Scientist: The target is a bacterial HTH tetR-type domain-containing protein, with this sequence: MVTVSTSPAAYHHGNLRDALLAAGLQALEGPGGKAPSLRELARAVGVSPTAVYRHFPDKHALDKALAREGLKLLGNEQAVAAKEAGGGAAGFAATGRTYVRFALAHPALFRLMFTQGHPVGDGEAPDEARALLTANTQALASDPERAELLALQAWSIAHGIAMLMLDGRIPADDALIERMLDTKSVFP

The starting minibinder is: MKLSREQMEELLKESKEGAKEFKAKAERKYKEEGNKYKGAFYEGLSIAFSILAKILEEKLEELDEEQ

Backbone model:
Amino acid sequence: MVTVSTSPAAYHHGNLRDALLAAGLQALEGPGGKAPSLRELARAVGVSPTAVYRHFPDKHALDKALAREGLKLLGNEQAVAAKEAGGGAAGFAATGRTYVRFALAHPALFRLMFTQGHPVGDGEAPDEARALLTANTQALASDPERAELLALQAWSIAHGIAMLMLDGRIPADDALIERMLDTKSVFP
Amino acid sequence: MKLSREQMEELLKESKEGAKEFKAKAERKYKEEGNKYKGAFYEGLSIAFSILAKILEEKLEELDEEQ
């Protein structure tokens, strides 16, 4: 990377796009957080709406970029959890628990990652979400067909639990996460 | 789990009903072209309810054995 000196304005960090994404992620944090409009994002960073539009032509582009950042965060946390659990079946189960915990820790970002803020009819869940899930499960399967089946099964369970807890349909309880997503429950 | 017996019994009933409802939704979505991801979503909800139902059944059996 070419070293870029930082300066006191938005351009002083050498990458306005990164500053805009950081501000967007900040807006998604905490109770009541939500993805900002492009105008809100411009105000938060102290730049013109025109400068924002050059990086994100519309709200959908911004939401998709924020969702991608969320997927990177989730993937990094899952990789750490899998390694700490010793890999294999235990590591895979740990990624499922991490998935649910991530959703509870970052509810607005999580919903954005899987809805992109757009109606389901205009787009499916992001291709990046499916790729991340497949990558997390392919290390456990001996062939591609079984890896895809395992990925779909694992995603169905972990995502379902996350959504049910976020929607208040079942208790958002860490002890319940551990019991529902222990190695035995995932690999009966 | 920090639920009363009555709360567990009601959640168990809801869990069994939810598992059935979302399984049916998943099956409909899997039959629609291009809806495999939505099918997987509803299937996950069904499975989560089924796992919860099993946990609640085991806990209720433990309480009955204590009587």

Colleague: Every structure and effect here is a prediction, with no binding measurements behind it.

Scientist: What happens with Y37K and F41L in the binder?

Colleague: The pair is predicted to improve binding, and the variant becomes the reference, our best design so far. Both sit in the binder's second helix. Tyr37 only grazes the target, whereas Lys37 forms a salt bridge with the target's Glu148 and packs against its Leu152. Phe41 rests on the target's His159; Leu41 instead lies among Pro119, Val120, Leu152 and Trp155, with a backbone hydrogen bond to Ser156. The binder's Glu14 also gains a salt bridge to the target's Arg169. Charge pairing and a better hydrophobic fit may both contribute.

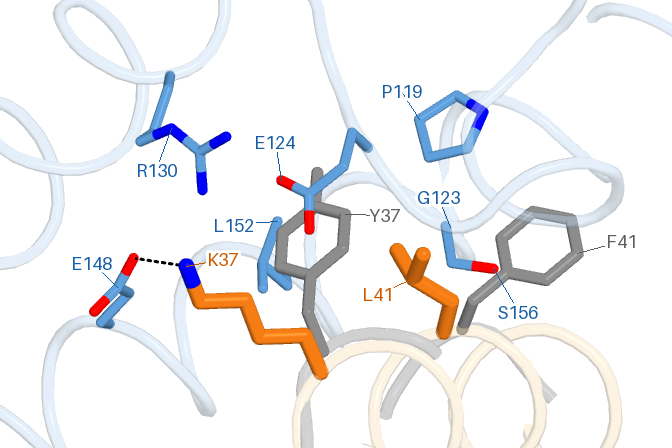
Y37K and F41L near the target's Glu148, Leu152 and Ser156, with the old binder overlaid on the new pose, old side chains gray, new ones orange and target residues blue. Dashes in these pictures mark polar contacts in a single prediction; the text follows the consensus of the predictions, so the two can differ.

Scientist: And I55V, farther along that helix?

Colleague: It is predicted to improve binding and is carried forward. Ile55 touches the target's Leu176, Arg179 and Met180, while valine keeps just Arg179. The binder's Glu62 gains a salt bridge to that arginine, so the smaller side chain may let the helix settle more comfortably.

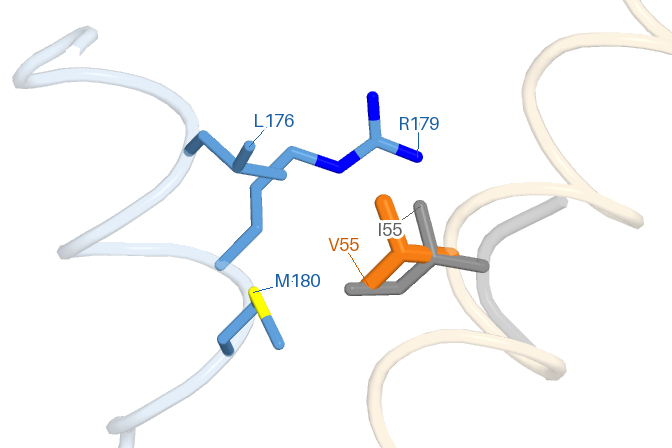
I55V beside the target's Leu176, Arg179 and Met180.

Scientist: What does L45Q do?

Colleague: It is predicted to impair binding, so the reference stands. Leu45 makes a backbone hydrogen bond to the target's Ser156, whereas glutamine lies against Gly160. The binder's Ala40, Leu41 and Ile51 each lose some packing, suggesting that in this setting the helix sits less snugly.

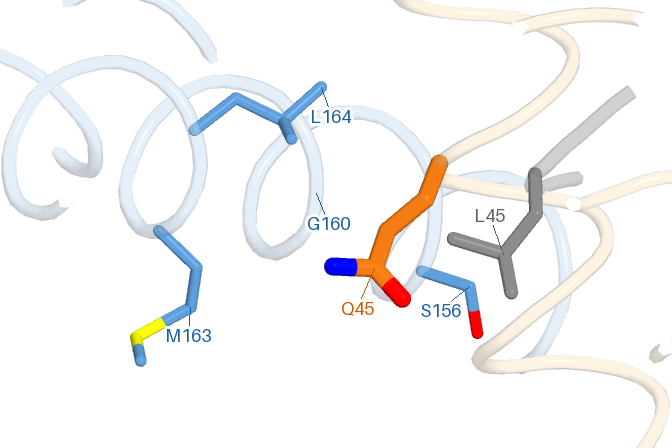
L45Q near the target's Ser156, Gly160 and Leu164.

Scientist: How about A40M with L41A?

Colleague: Together they are predicted to impair binding sharply. Residue 40 trades the target's Leu149 for Leu152, and Ala41 keeps none of leucine's contacts, including those with Val120 and Trp155. The pose shifts, breaking the salt bridges from the binder's Lys36 and Lys37 to the target's Glu145 and Glu148. Either the lost leucine or methionine's bulk could be responsible.

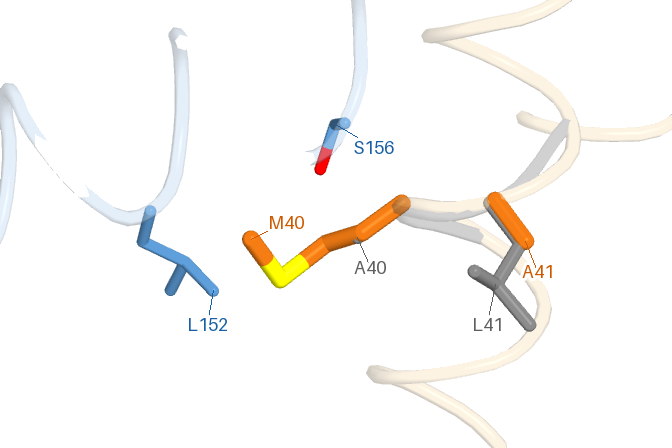
A40M and L41A near the target's Leu152 and Ser156, with the old binder overlaid on the new pose.

Scientist: What comes of L3N and L52E?

Colleague: This variant is predicted to impair binding severely, and it has no reliable pose. In the reference, Leu3, in the binder's opening loop, touches the target's Pro171, and Leu52 lies against Ile170 and Met180. Polar replacements probably suit these nonpolar partners poorly, especially if a charge ends up buried.

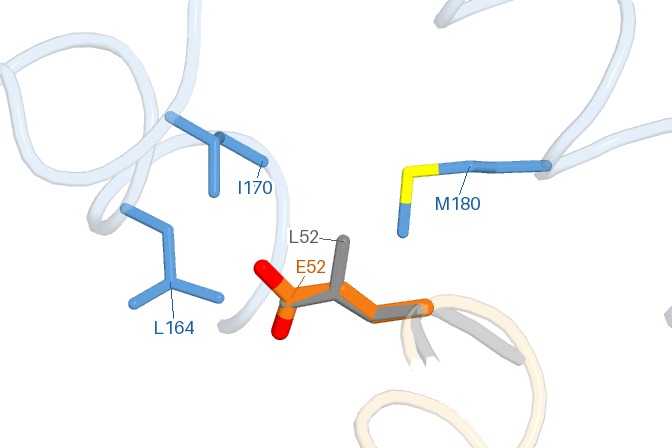
L52E near the target's Ile170 and Met180, with the variant overlaid on the earlier pose.

Scientist: Take K36R, I47W and K59E together.

Colleague: They are predicted to impair binding. Arg36 keeps lysine's salt bridge to the target's Glu145 but loses its packing on Leu149. Trp47 retains isoleucine's contact with the target's Ile157 but not with Gln153. Glu59 turns a like-charge encounter with the target's Arg179 into a salt bridge, yet the binder's Glu62 loses its own. The charge gain may be merely a swap, while packing suffers.

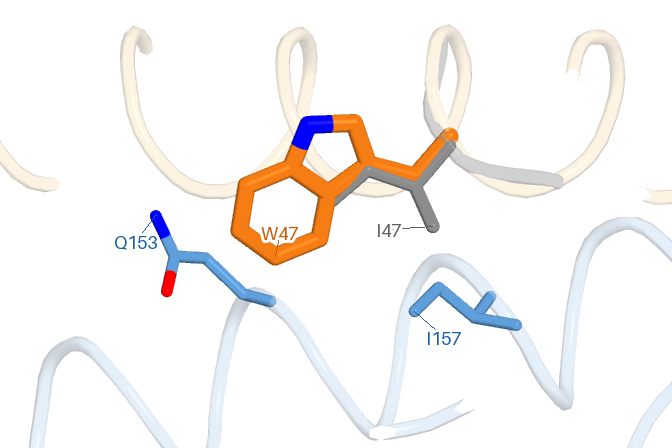
I47W beside the target's Gln153 and Ile157.

Scientist: What about E14Q, in the first helix?

Colleague: That is predicted to impair binding greatly. The salt bridge from Glu14 to the target's Arg169 becomes a hydrogen bond, and the binder's Leu45 loses its backbone hydrogen bond to Ser156. Glutamine is nearly the same shape as glutamate, which points to the negative charge as the useful feature.

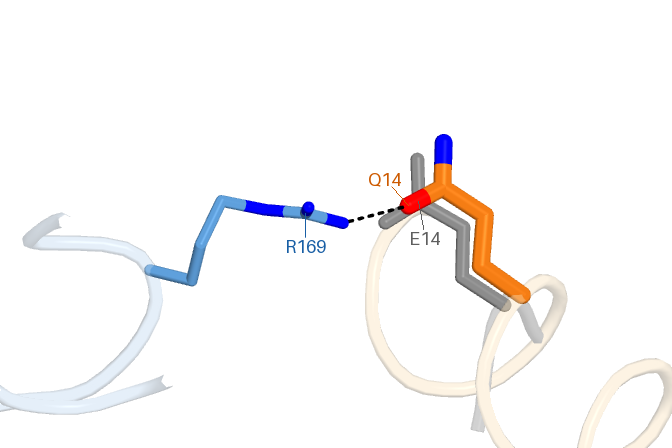
E14Q beside the target's Arg169.

Scientist: And I47Y with E62Y?

Colleague: The pair is predicted to impair binding badly, with no dependable placement of the binder. Ile47 normally packs against the target's Gln153 and Ile157, where a ring may fit poorly, and tyrosine cannot replace the salt bridge from Glu62 to Arg179. Their separate effects are unknown.

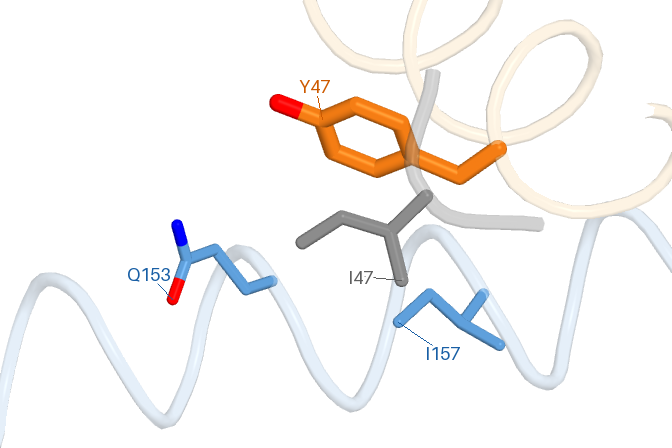
I47Y near the target's Gln153 and Ile157.

Scientist: How does I51N fare?

Colleague: It is predicted to improve binding and gives us a new reference. Ile51 packs against the target's Met180 and Ser185. Asparagine keeps that packing and hydrogen bonds to the backbone of both, so its amide seems to satisfy polar groups that isoleucine cannot. The binder's Ile47 also reaches the target's Pro188, although the Glu62 salt bridge disappears.

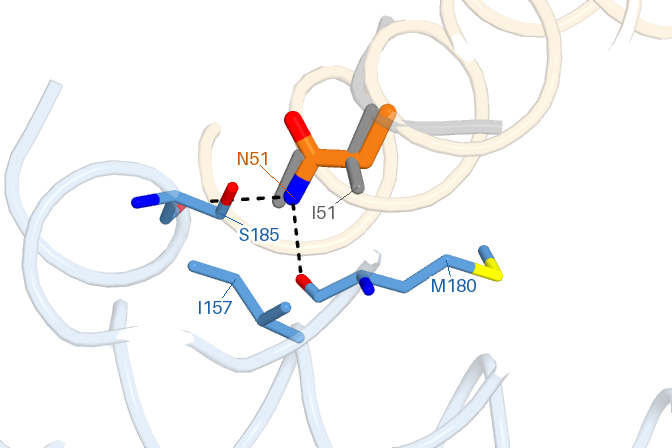
I51N with the target's Ile157, Met180 and Ser185.

Scientist: What follows from L45Y, F49R and L52N?

Colleague: They are predicted to impair binding heavily, leaving no trustworthy pose. In the reference, Phe49 covers the target's Leu164 and Leu52 meets Ile170 and Met180, hydrophobic contacts that arginine and asparagine would probably serve poorly. Tyr45 also adds bulk where the binder's backbone approaches the target's Ser156.

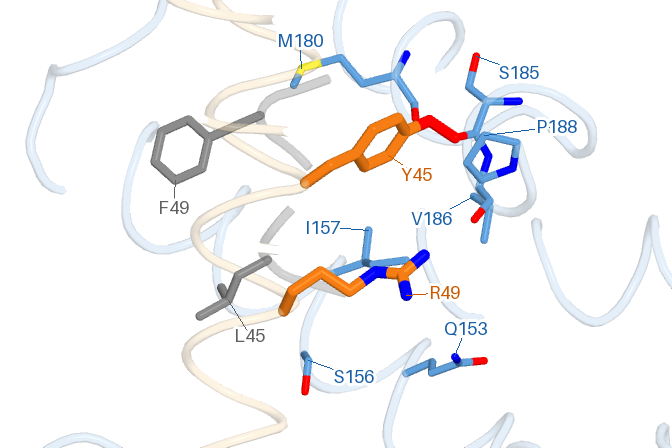
L45Y and F49R, shown with target residues including Ser156, Ile157 and Met180.

Scientist: And V55F?

Colleague: It is predicted to impair binding substantially. Phenylalanine touches the target's Leu176 and Arg179, as valine does in the current reference, but the binder's Asn51 loses its packing on Met180. The ring may prop the helix away, consistent with valine also outdoing isoleucine.

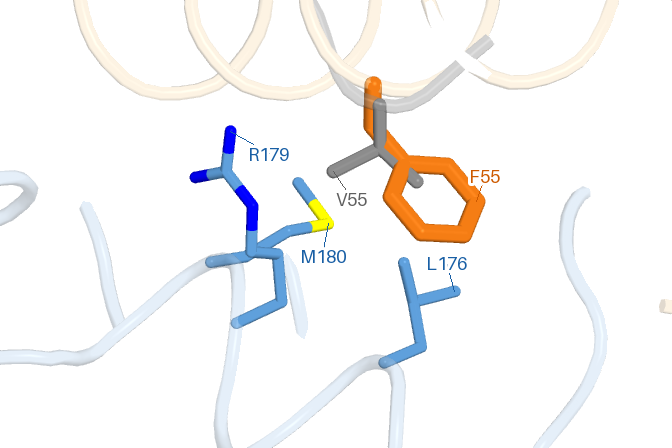
V55F beside the target's Leu176, Arg179 and Met180.

Scientist: What is the effect of A40R?

Colleague: This mutation alone is predicted to impair binding drastically, and no convincing pose emerges. Ala40 sits against the target's Leu149, where there is probably little room for a long, charged side chain.

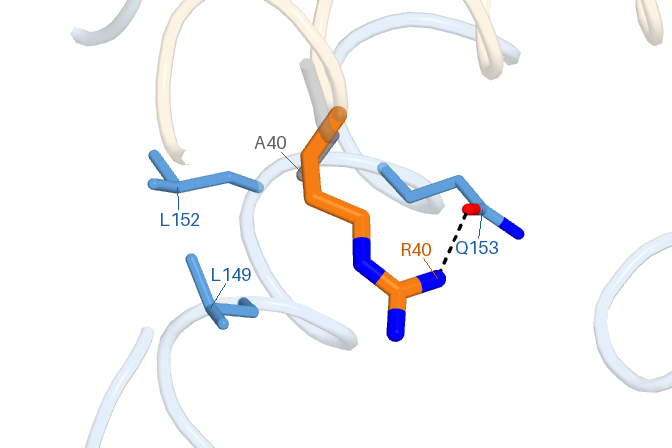
A40R near the target's Leu149, Leu152 and Gln153.

Scientist: How do G18A, L45Q and F49Y work together?

Colleague: They are predicted to improve binding, and all three enter the reference. Residue 18 makes no lasting target contact before or after, Gln45 keeps the backbone hydrogen bond to the target's Ser156, and Tyr49 packs on Leu164 as phenylalanine does. The contacts therefore don't explain the gain. Alanine might stabilize the first helix, since it favors helices more than glycine. L45Q alone is unfavorable in an earlier reference, so it may depend on context or simply be tolerated here.

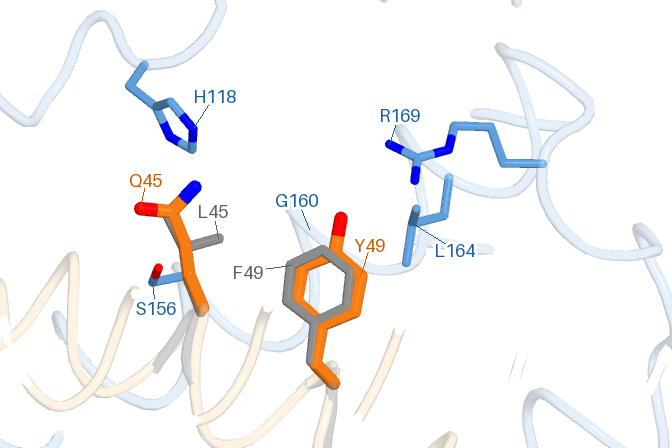
L45Q and F49Y near the target's Ser156, Gly160, Leu164 and Arg169.

Scientist: What about K37Y, Y49E and N51D?

Colleague: The combination is predicted to impair binding severely, and its pose is uncertain. It removes the charge that pairs Lys37 with the target's Glu148 and the ring that covers Leu164. Aspartate also lacks the hydrogen bond donor that Asn51 can offer the target's backbone. Any of these could matter.

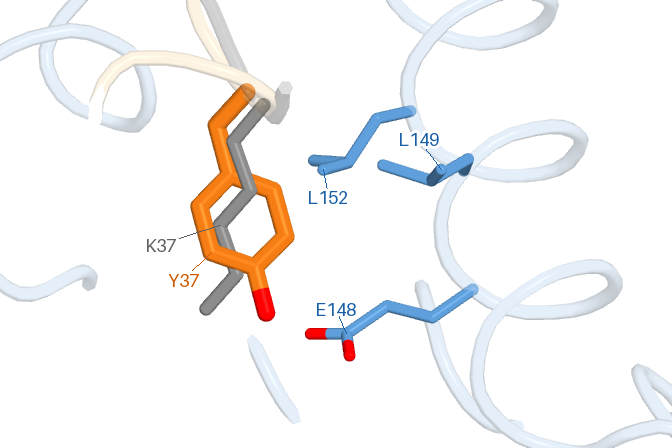
K37Y near the target's Glu148, Leu149 and Leu152, with the variant overlaid on the earlier pose.

Scientist: And I47V?

Colleague: It is predicted to impair binding. Valine still touches the target's Ile157 and Pro188 but no longer Gln153, so isoleucine's extra carbon appears to fill useful space.

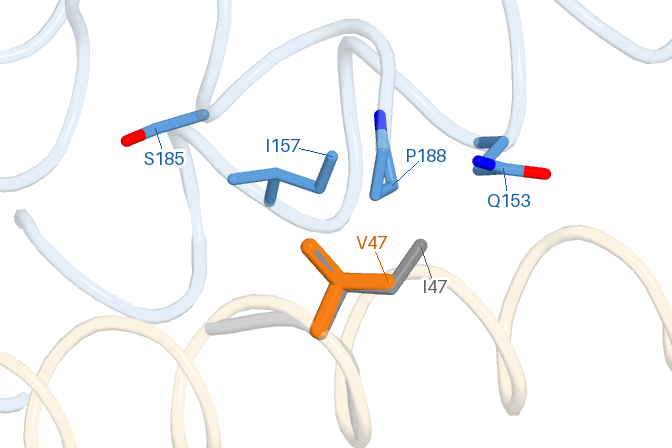
I47V with the target's Gln153, Ile157 and Pro188.

Scientist: What does G44M do?

Colleague: It is predicted to impair binding greatly, with no credible pose. Gly44 only brushes the target's Gln153, Ser156 and Ile157. Having no side chain probably lets the two helices approach closely, and methionine would get in the way.

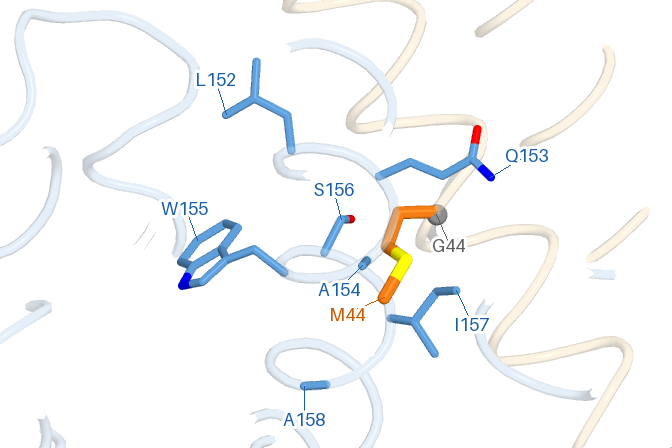
G44M near the target's Gln153, Ser156 and Ile157, with the variant overlaid on the earlier pose.

Scientist: Consider K38R, Y49I and L52F.

Colleague: These are predicted to impair binding sharply. Lys38 skims the target's Gly121 and Asp122, while arginine makes no stable contact. Ile49 scarcely reaches the target's Leu164, which tyrosine covers. Phe52 adds the target's Pro171 and Leu176 to leucine's partners, but the binder's Asn51 loses packing on Ser185. The added contacts apparently do not offset the losses.

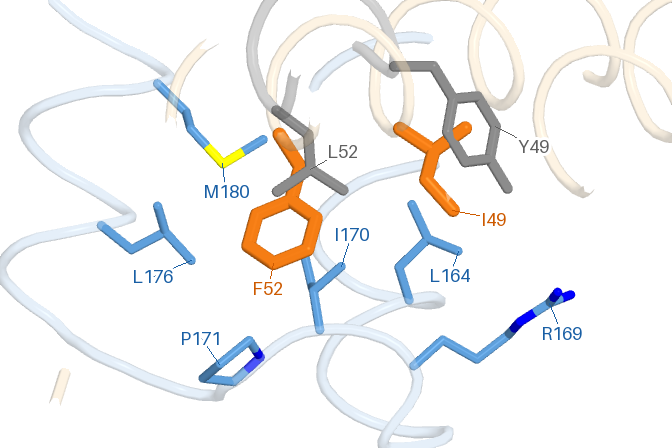
Y49I and L52F near the target's Leu164, Ile170, Pro171 and Met180.

Scientist: And A40F, I47Y and V55T?

Colleague: They are predicted to impair binding heavily, and no pose is well supported. Rings replace Ala40, which lies against the target's Leu149 and Gln153, and Ile47, which meets Gln153, Ile157 and Pro188. Threonine adds a hydroxyl where Val55 touches the target's Leu176 and Arg179. Crowding is plausible, though no mutation is isolated.

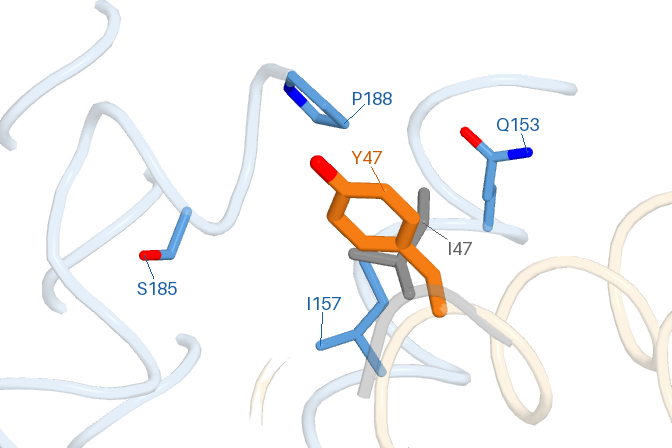
I47Y near the target's Gln153, Ile157 and Pro188.

Scientist: Which design is best overall?

Colleague: The one carrying G18A, Y37K, F41L, L45Q, F49Y, I51N and I55V. It is predicted to improve binding greatly over the start, with a confidently modelled interface. Its sequence is: MKLSREQMEELLKESKEAAKEFKAKAERKYKEEGNKKKGALYEGQSIAYSNLAKVLEEKLEELDEEQ

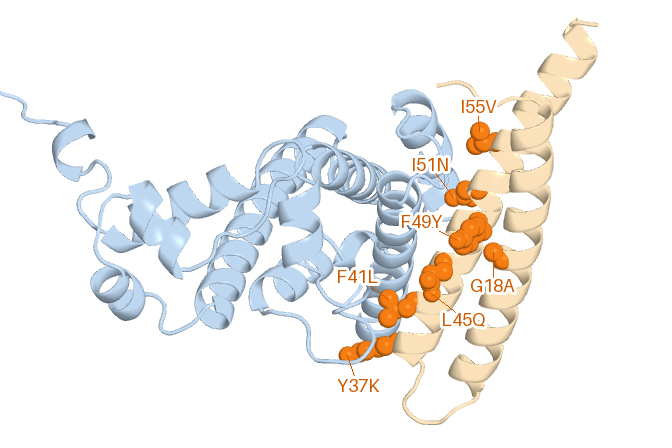
The final complex, with the target pale blue, the binder pale orange and side chains that differ from the start as orange spheres.

Scientist: So what does this target want from a binder?

Colleague: The predictions favor a closely fitting second helix with a nonpolar middle. That means Leu41 against the target's Leu152 and Trp155, Ile47 against Ile157, an aromatic residue at 49 over Leu164, and Leu52 against Ile170 and Met180. Positions 40 and 44 do best as alanine and glycine, and 55 as a compact valine.

They also favor polar groups with specific partners. The binder's Lys36 and Lys37 pair with the target's Glu145 and Glu148, its Glu58 pairs with Arg179 in the final model, and Asn51 bonds to the backbone of Met180 and Ser185. Glutamate is preferred at 14 too, although its bridge to the target's Arg169 is not evident in the final model.

The changes to avoid are bulk at 40, 44 or 55, shortening residue 47, and neutralizing Glu14. Rings at 47 and charged replacements at 49 or 52 also look unfavorable, though that evidence comes only from combined mutations.